# Shaping a minibinder for L antigen family member 3

A phenylalanine juts from a helix of the target, L antigen family member 3 from Neoptera, and the hydrophobic side chains of a 63-residue minibinder gather around its ring.

Target sequence: MTDSSTIVVSLKIPFPSRREAEIAFEVLRIDNEPKRSFIEKSLKLQDNQLLVEFNGQQAKNVRVGVTSFFESLLLCCETLDQFGPPTSEKYEHY

Starting binder: HLSKAEDINRGITAHPGIRLLSEKTVHDPKRNITTTTFNLKLETKKTILDLQFVIIVKEPKHN

Folding the sequences together gives this model.
């Protein structure tokens, strides 16, 4: 009998707008984790929510992946605060 | 001895931009599944996200 567990971590991240959720999705899905071959990460965009799922068999491996993701998420939010997605004047038509 | 859910959460709440709002654990003994839900606040200068972080741990039934 193996000692392995199944660990699933789900995150629901509601952004204030679909546009911000789209930008976060594009930025965060580029983060590949080659050294975390023991976990699987998936990102999905649904309306204004970013849905993230981690799967692994050991808490230590899942913790590393989740912690790294949260640090990237915080950086993404700080970048949005300072540089924000350009609100194109083309789309607002003046 | 931290539970698996607490071990995963501890690295996240060490960051000053993230606060733990609530924590709830539910255990299903028939399926041997423990679900821990963390509600967190992520706050930067202009962004506040109230996010939900759910950790599901399924142990083998024949532990």
């Amino acid at each position: 009998m193996t000692d392995s567990s199944t660990i699933v971590v789900s995150l629901k991240i509601p952004f204030p707008s679909r546009r911000e959720a789209e930008i976060a999705f594009e930025v965060l899905r580029i983060d590949n984790e080659p050294k975390r071959s023991f976990i699987e990460k998936s990102l999905k965009l649904q309306d204004n929510q970013l849905l993230v799922e981690f799967n692994g068999q050991q808490a230590k491996n899942v913790r590393v992946g989740v912690t790294s993701f949260f640090e990237s998420l915080l950086l993404c939010c700080e970048t949005l605060d300072q540089f924000g997605p350009p609100t194109s004047e083309k789309y607002e038509h003046y | 001895h931290l539970s698996k859910a607490e071990d995963i959460n501890r690295g996240i709440t060490a960051h000053p931009g993230i606060r733990l709002l609530s924590e709830k654990t539910v255990h299903d003994p028939k399926r041997n599944i423990t679900t821990t839900t963390f509600n967190l606040k992520l706050e930067t200068k202009k962004t506040i996200l109230d996010l939900q972080f759910v950790i599901i741990v399924k142990e083998p039934k024949h532990n």

That ring is target Phe70. Farther along the helix, target Asp81 hydrogen-bonds to a binder loop, while the binder's third strand pairs with the target strand running from Thr6 to Lys12. All structures and binding effects here come from computation rather than measurement. Each mutant is made from the running best, initially the starting binder, and compared with it.

## 1. H15V and I55W

What happens with a smaller loop residue and a larger strand residue? Binder His15 rests on target Leu74, and binder Ile55 on target Val9.

The mutant ranks lower and is set aside. Val15 only grazes the target helix. Trp55 reaches target Val62 and its neighbours, but the binder's helix loses contact with Val62 and Val66, suggesting that the indole crowds it out.

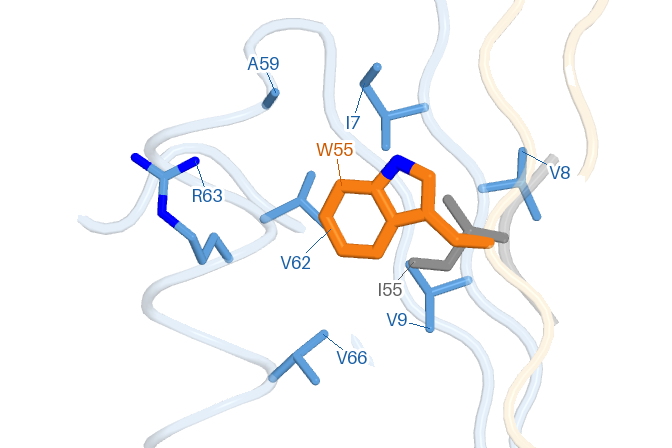
I55W, with the old side chain gray, the new one orange and target residues, including Val9, Val62 and Val66, blue. Each close-up shows one of several predicted models, with close polar atoms joined by dashes; some don't hold up in repeat predictions, and the text doesn't count them.

## 2. R10M and D50E

Do these two charged positions matter? Binder Arg10 has no lasting target contact, and binder Asp50 only brushes target Pro14.

Predicted binding is about the same, so the running best stays. Met10 and Glu50 are as uninvolved as their predecessors, which probably explains the tolerance.

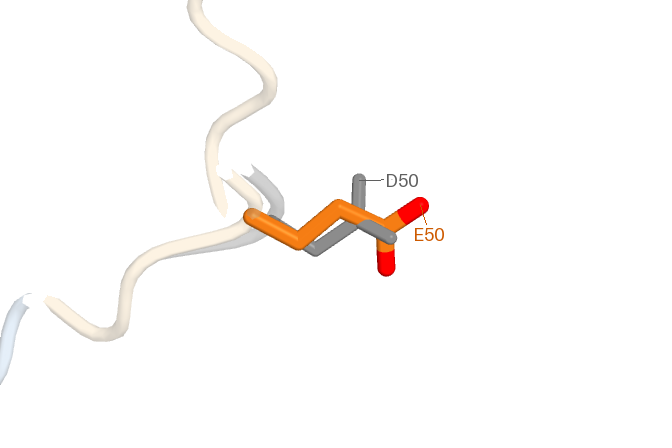
D50E, with no target residue near enough to draw.

## 3. I12V

What does trimming one carbon from the binder's helix do? Binder Ile12 lies against target Val66 and Phe70.

This mutant ranks higher and becomes the running best. Val12 keeps only the Phe70 contact. Binder Leu51 now meets target Ile13, but it does so in both earlier mutants too, so the contacts do not explain the gain.

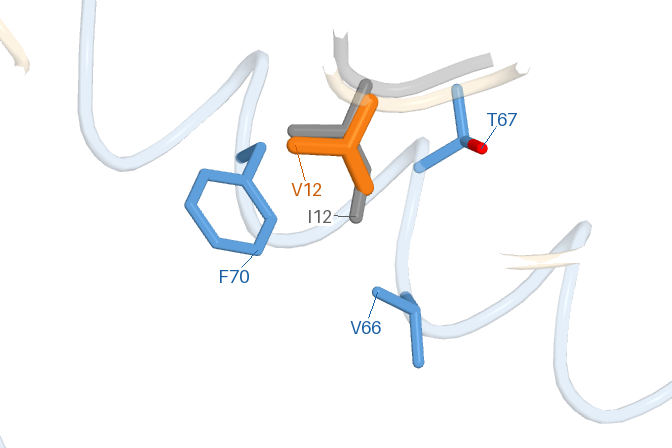
I12V beside target Val66, Thr67 and Phe70.

## 4. T44K and Q52L

How do lysine and leucine fare in place of two neutral polar residues? Binder Thr44 touches target Glu78 and hydrogen-bonds to Asp81, while binder Gln52 pairs through its backbone with target Lys12.

Predicted binding weakens sharply, and both changes are dropped. Lys44 finds no steady partner, Leu52 loses the backbone bond, and the binder shifts on the target. Either lost hydrogen bond may help hold it in position.

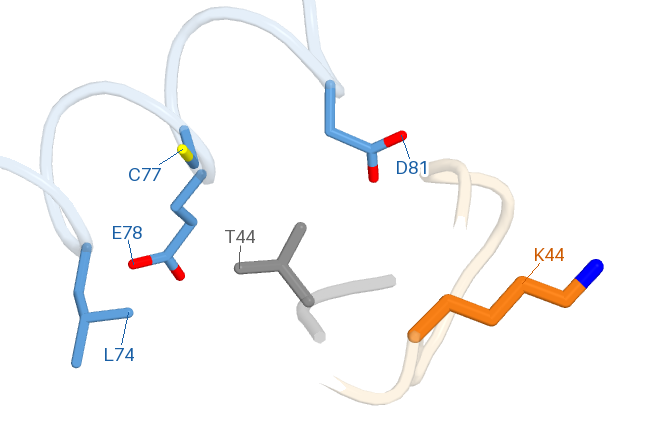
T44K near target Cys77, Glu78 and Asp81.

## 5. V54Y and E59R

What follows from adding a ring and reversing a charge on the third strand? Binder Val54 shares a backbone hydrogen bond with target Ser10, and binder Glu59 hydrogen-bonds to target Ser5.

The pair ranks lower and is not kept. Tyr54 retains the backbone bond and also leans on Ser10, whereas Arg59 hardly reaches Ser5. That lost bond is a plausible cause, though the tyrosine may contribute.

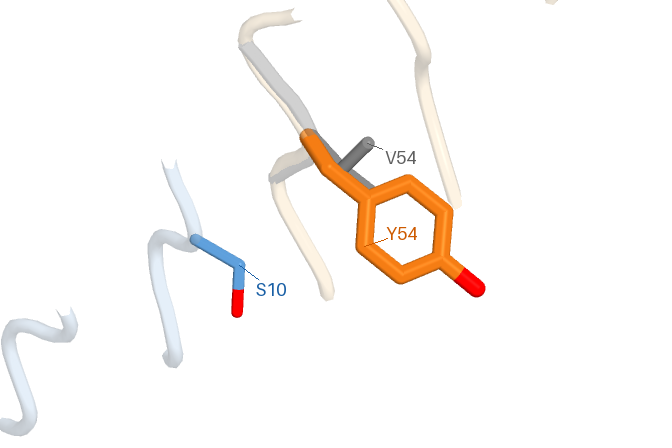
V54Y next to target Ser10.

## 6. I8F

How does an aromatic side chain suit the meeting point of the helices? Binder Ile8 nestles against target Val62, Arg63 and Val66.

The change is predicted to weaken binding, so isoleucine stays. Phe8 keeps those partners and adds target Val9, leaving no lost contact to blame. The rigid ring may simply fit the space less comfortably.

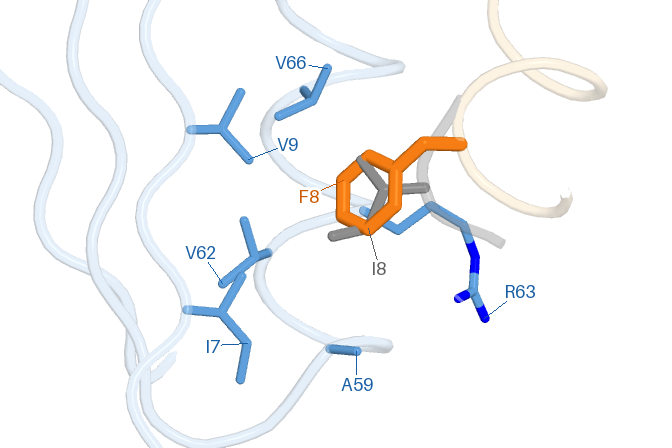
I8F among target Val9, Val62, Arg63 and Val66.

## 7. D7E and K45R

Does side-chain length matter when charge is preserved? Binder Asp7 forms a salt bridge with target Arg63, and the backbone of binder Lys45 hydrogen-bonds to target Asp81.

The ranking hardly moves, and neither change is adopted. Glu7 gives up the salt bridge, which suggests that it contributes little. Arg45 makes the same bond as lysine, as expected for a main-chain contact.

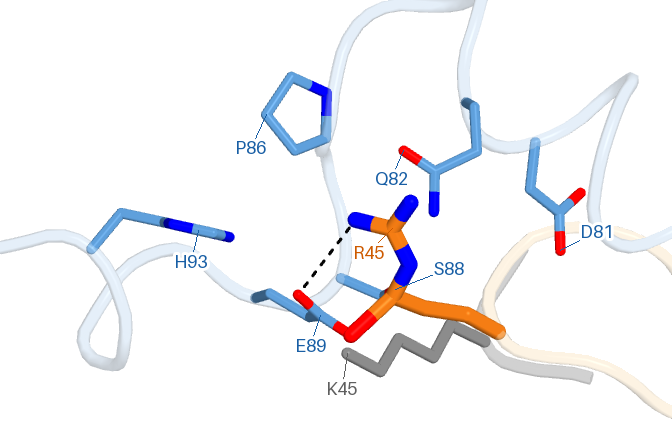
K45R with target Asp81, Gln82 and Glu89 among its neighbours.

## 8. K4R

What if arginine replaces lysine early in the binder's helix? Binder Lys4 hydrogen-bonds to target Ser5 and touches Ala59.

This mutant ranks about level with the running best, which stands. Arg4 reproduces both contacts, so either long, positive side chain appears to serve.

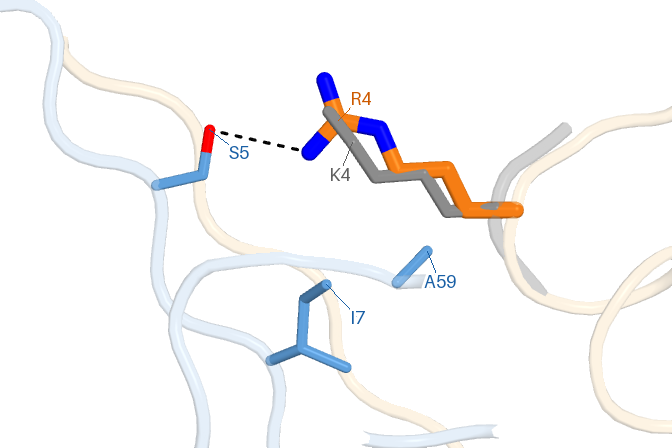
K4R beside target Ser5, Ile7 and Ala59.

## 9. L49H and E59Y

How does the third strand respond to a ring at each end? Binder Leu49 sits against target Phe15, and binder Glu59 bonds to target Ser5.

The mutant ranks far lower and is discarded. Both interactions fade, and binder Thr47 loses its contact with target Cys77 and its backbone bond to Asp81. Polar histidine probably replaces leucine poorly and unsettles the adjacent loop, though its effect cannot be separated from that of Tyr59.

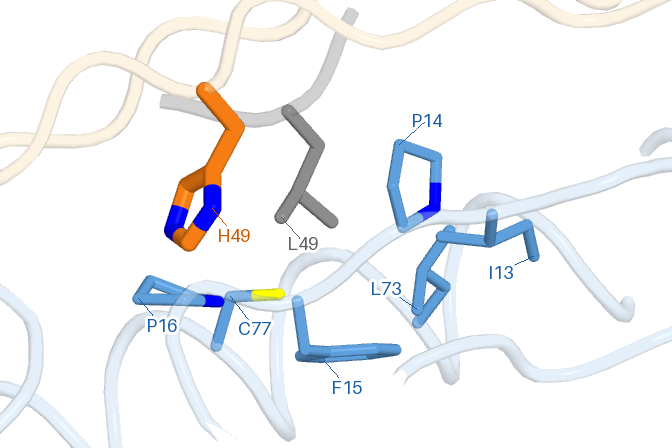
L49H near target Pro14, Phe15, Pro16 and Cys77.

## 10. D7I and H15L

What comes of making two polar positions hydrophobic? Binder Asp7 holds its salt bridge to target Arg63, and binder His15 touches target Glu71 and Leu74.

Together the changes are predicted to strengthen binding, and both enter the running best. Binder Ile7 trades the bridge for contact with target Ala59, while Leu15 spreads across target Thr67, Phe70, Glu71 and Leu74. Burying more nonpolar surface is the likely benefit, with each change's share unknown. Leucine seems to have the reach that valine lacks in mutant 1.

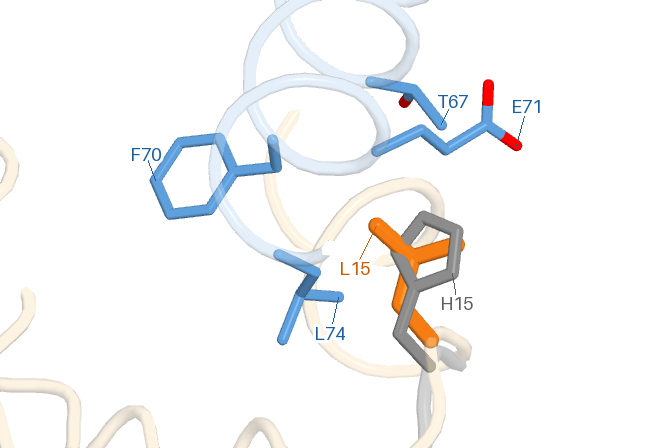
H15L facing target Thr67, Phe70, Glu71 and Leu74.

## 11. L15Y and K58Y

What do two tyrosines do here? Binder Leu15 covers the patch around target Phe70, and binder Lys58 pairs with the backbone of target Thr6.

They rank lower, leaving the running best as it is. Tyr58 keeps the pairing and adds side-chain contact with target Thr6 and Val8, but Tyr15 no longer engages Phe70. Losing that contact may outweigh anything gained along the strand.

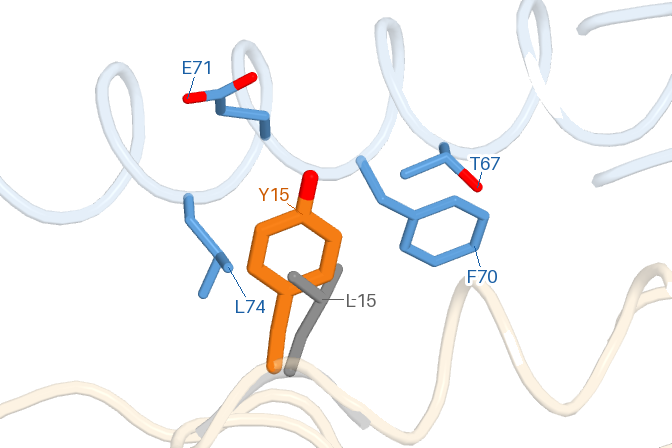
L15Y alongside target Thr67, Phe70, Glu71 and Leu74.

## 12. I8V and E59A

How do smaller side chains perform at these positions? Binder Ile8 contacts target Ala59, Val62, Arg63 and Val66, while binder Glu59 bonds to target Ser5.

Modelled binding weakens, and neither change is carried forward. Binder Val8 falls short of target Ala59, and the new alanine cannot make the side-chain bond to Ser5. Either loss could account for the result.

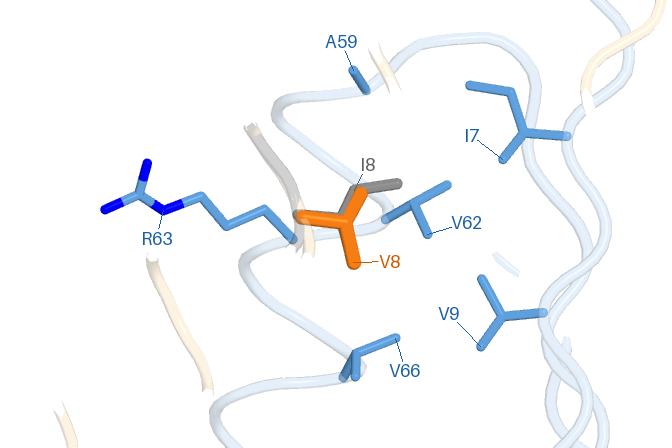
I8V amid target Ala59, Val62, Arg63 and Val66.

## 13. G11S and I55V

What about adding a hydroxyl in one place and removing a carbon in another? Binder Gly11 skims target Arg63 and Thr67, and binder Ile55 rests on target Val9.

The ranking is essentially unchanged, and the running best stays. Ser11 touches Arg63 and hydrogen-bonds to Thr67, Val55 still meets Val9, and binder Ile7 leaves target Ala59. The gains and losses may cancel, or each may be small.

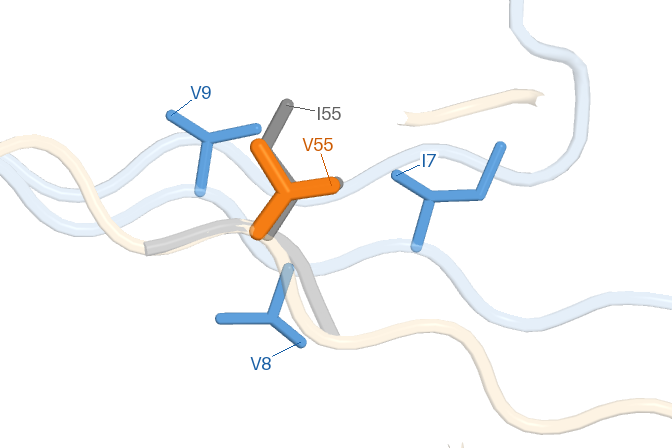
I55V opposite target Ile7, Val8 and Val9.

## 14. L42R and T47F

How do a charge and a ring fit near the end of the target helix? Binder Leu42 lies on target Leu73, Leu74 and Cys77, while binder Thr47 touches Cys77 and hydrogen-bonds to Asp81.

The pair is predicted to weaken binding greatly and is dropped. Arg42 gains a salt bridge to target Glu78 but leaves Leu73 and Cys77. Phe47 reaches target Pro16 but has no hydroxyl for Asp81. Binder Ile18 and Leu49 also part from target Phe70 and Phe15, respectively. The new bridge apparently cannot repay so much disruption.

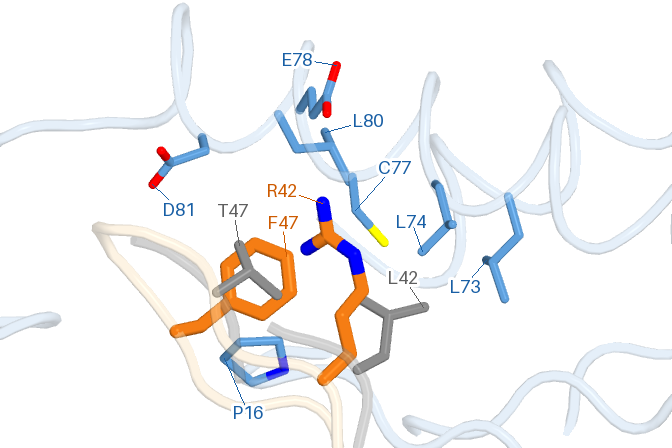
T47F and L42R around target Pro16, Leu74, Cys77, Glu78 and Asp81.

## 15. L51I and F53M

What does reshaping two hydrophobic strand residues do? Binder Leu51 contacts target Ile13 and Phe70, and binder Phe53 contacts target Val9, Leu11 and Val66.

The mutant ranks higher and takes over as the running best. Ile51 keeps the same partners, and Met53 retains Val9 and Leu11 while releasing Val66. The contacts alone offer no explanation. Isoleucine's preference for strands or methionine's flexibility might improve the fit.

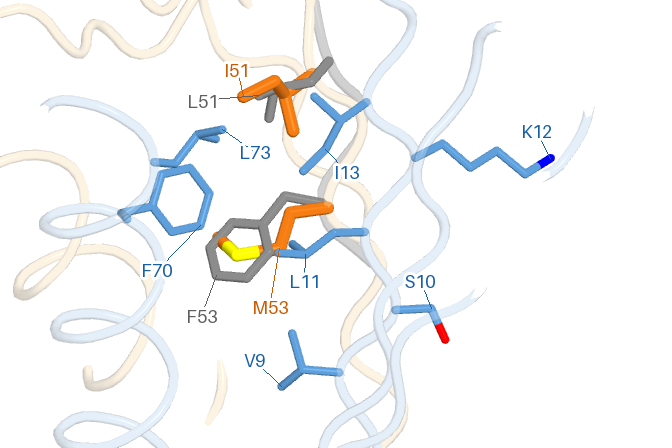
L51I and F53M against target Val9, Leu11, Ile13 and Phe70.

## 16. I18A and I56V

What happens when two isoleucines are shortened? Binder Ile18 spans target Phe70 and Leu74, and binder Ile56 pairs with the backbone of target Val8.

This mutant ranks much lower, so both isoleucines remain. Val56 preserves the pairing, but Ala18 reaches only Phe70, and binder Lys4 and Ile7 lose target contacts too. A hollow left at position 18 is the likelier cause, although neither change is tested alone.

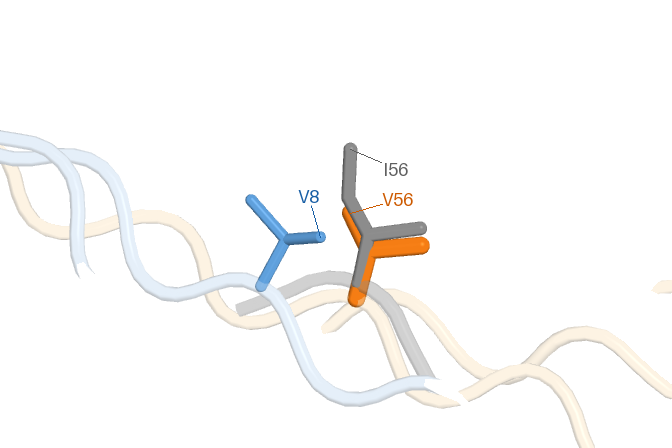
I56V next to target Val8.

## 17. V54L

Does a longer aliphatic side chain make a difference mid-strand? Binder Val54 meets target Ser10 through a backbone hydrogen bond.

Predicted binding stays about level, and valine is retained. Leu54 makes the same bond, suggesting that the main chain does most of the work here.

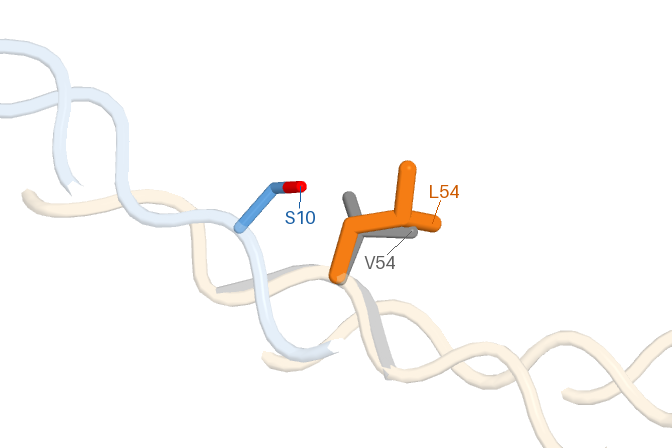
V54L beside target Ser10.

## What does this target want from a binder?

The best design overall is mutant 15, which carries D7I, I12V, H15L, L51I and F53M. It ranks far higher than the start, and its interface is predicted with confidence.

Final binder: HLSKAEIINRGVTALPGIRLLSEKTVHDPKRNITTTTFNLKLETKKTILDIQMVIIVKEPKHN

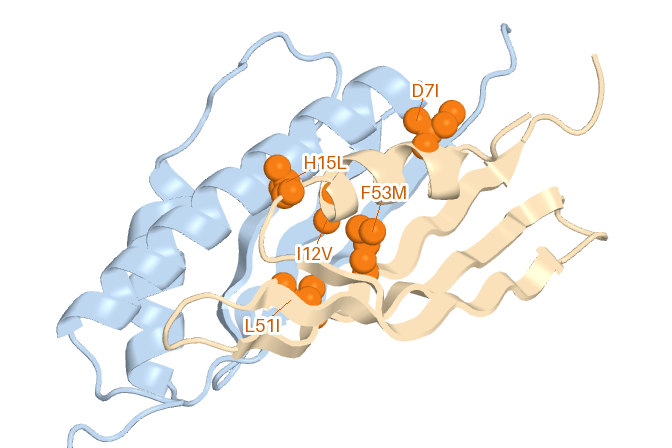
The final complex, with the target pale blue, the binder pale orange and side chains that differ from the start as orange spheres.

The predictions favor aliphatic cover for the target helix around Phe70 and Leu74, supplied by binder Val12, Leu15, Ile18, Leu40, Leu42 and Ile51. Fit appears to matter more than bulk: valine outranks isoleucine at binder position 12, and isoleucine outranks phenylalanine at position 8. Binder position 7 can be hydrophobic, as its salt bridge seems dispensable.

They also favor unbroken backbone pairing through binder positions 52, 54, 56 and 58, with nonpolar Leu49, Met53, Ile55 and Val57 facing the target. Polar contacts flank this core: binder Thr44, Thr47 and the loop backbone surround target Asp81, and binder Glu59 reaches target Ser5. Every mutant that replaces Glu59 ranks lower, though always alongside another change.

The steepest predicted losses also come from paired changes, so their lessons are inferences. They argue against positive charges at binder positions 42 and 44, a bulky ring at 47, a polar residue at 49, a very small one at 18, and anything that disturbs the strand pairing.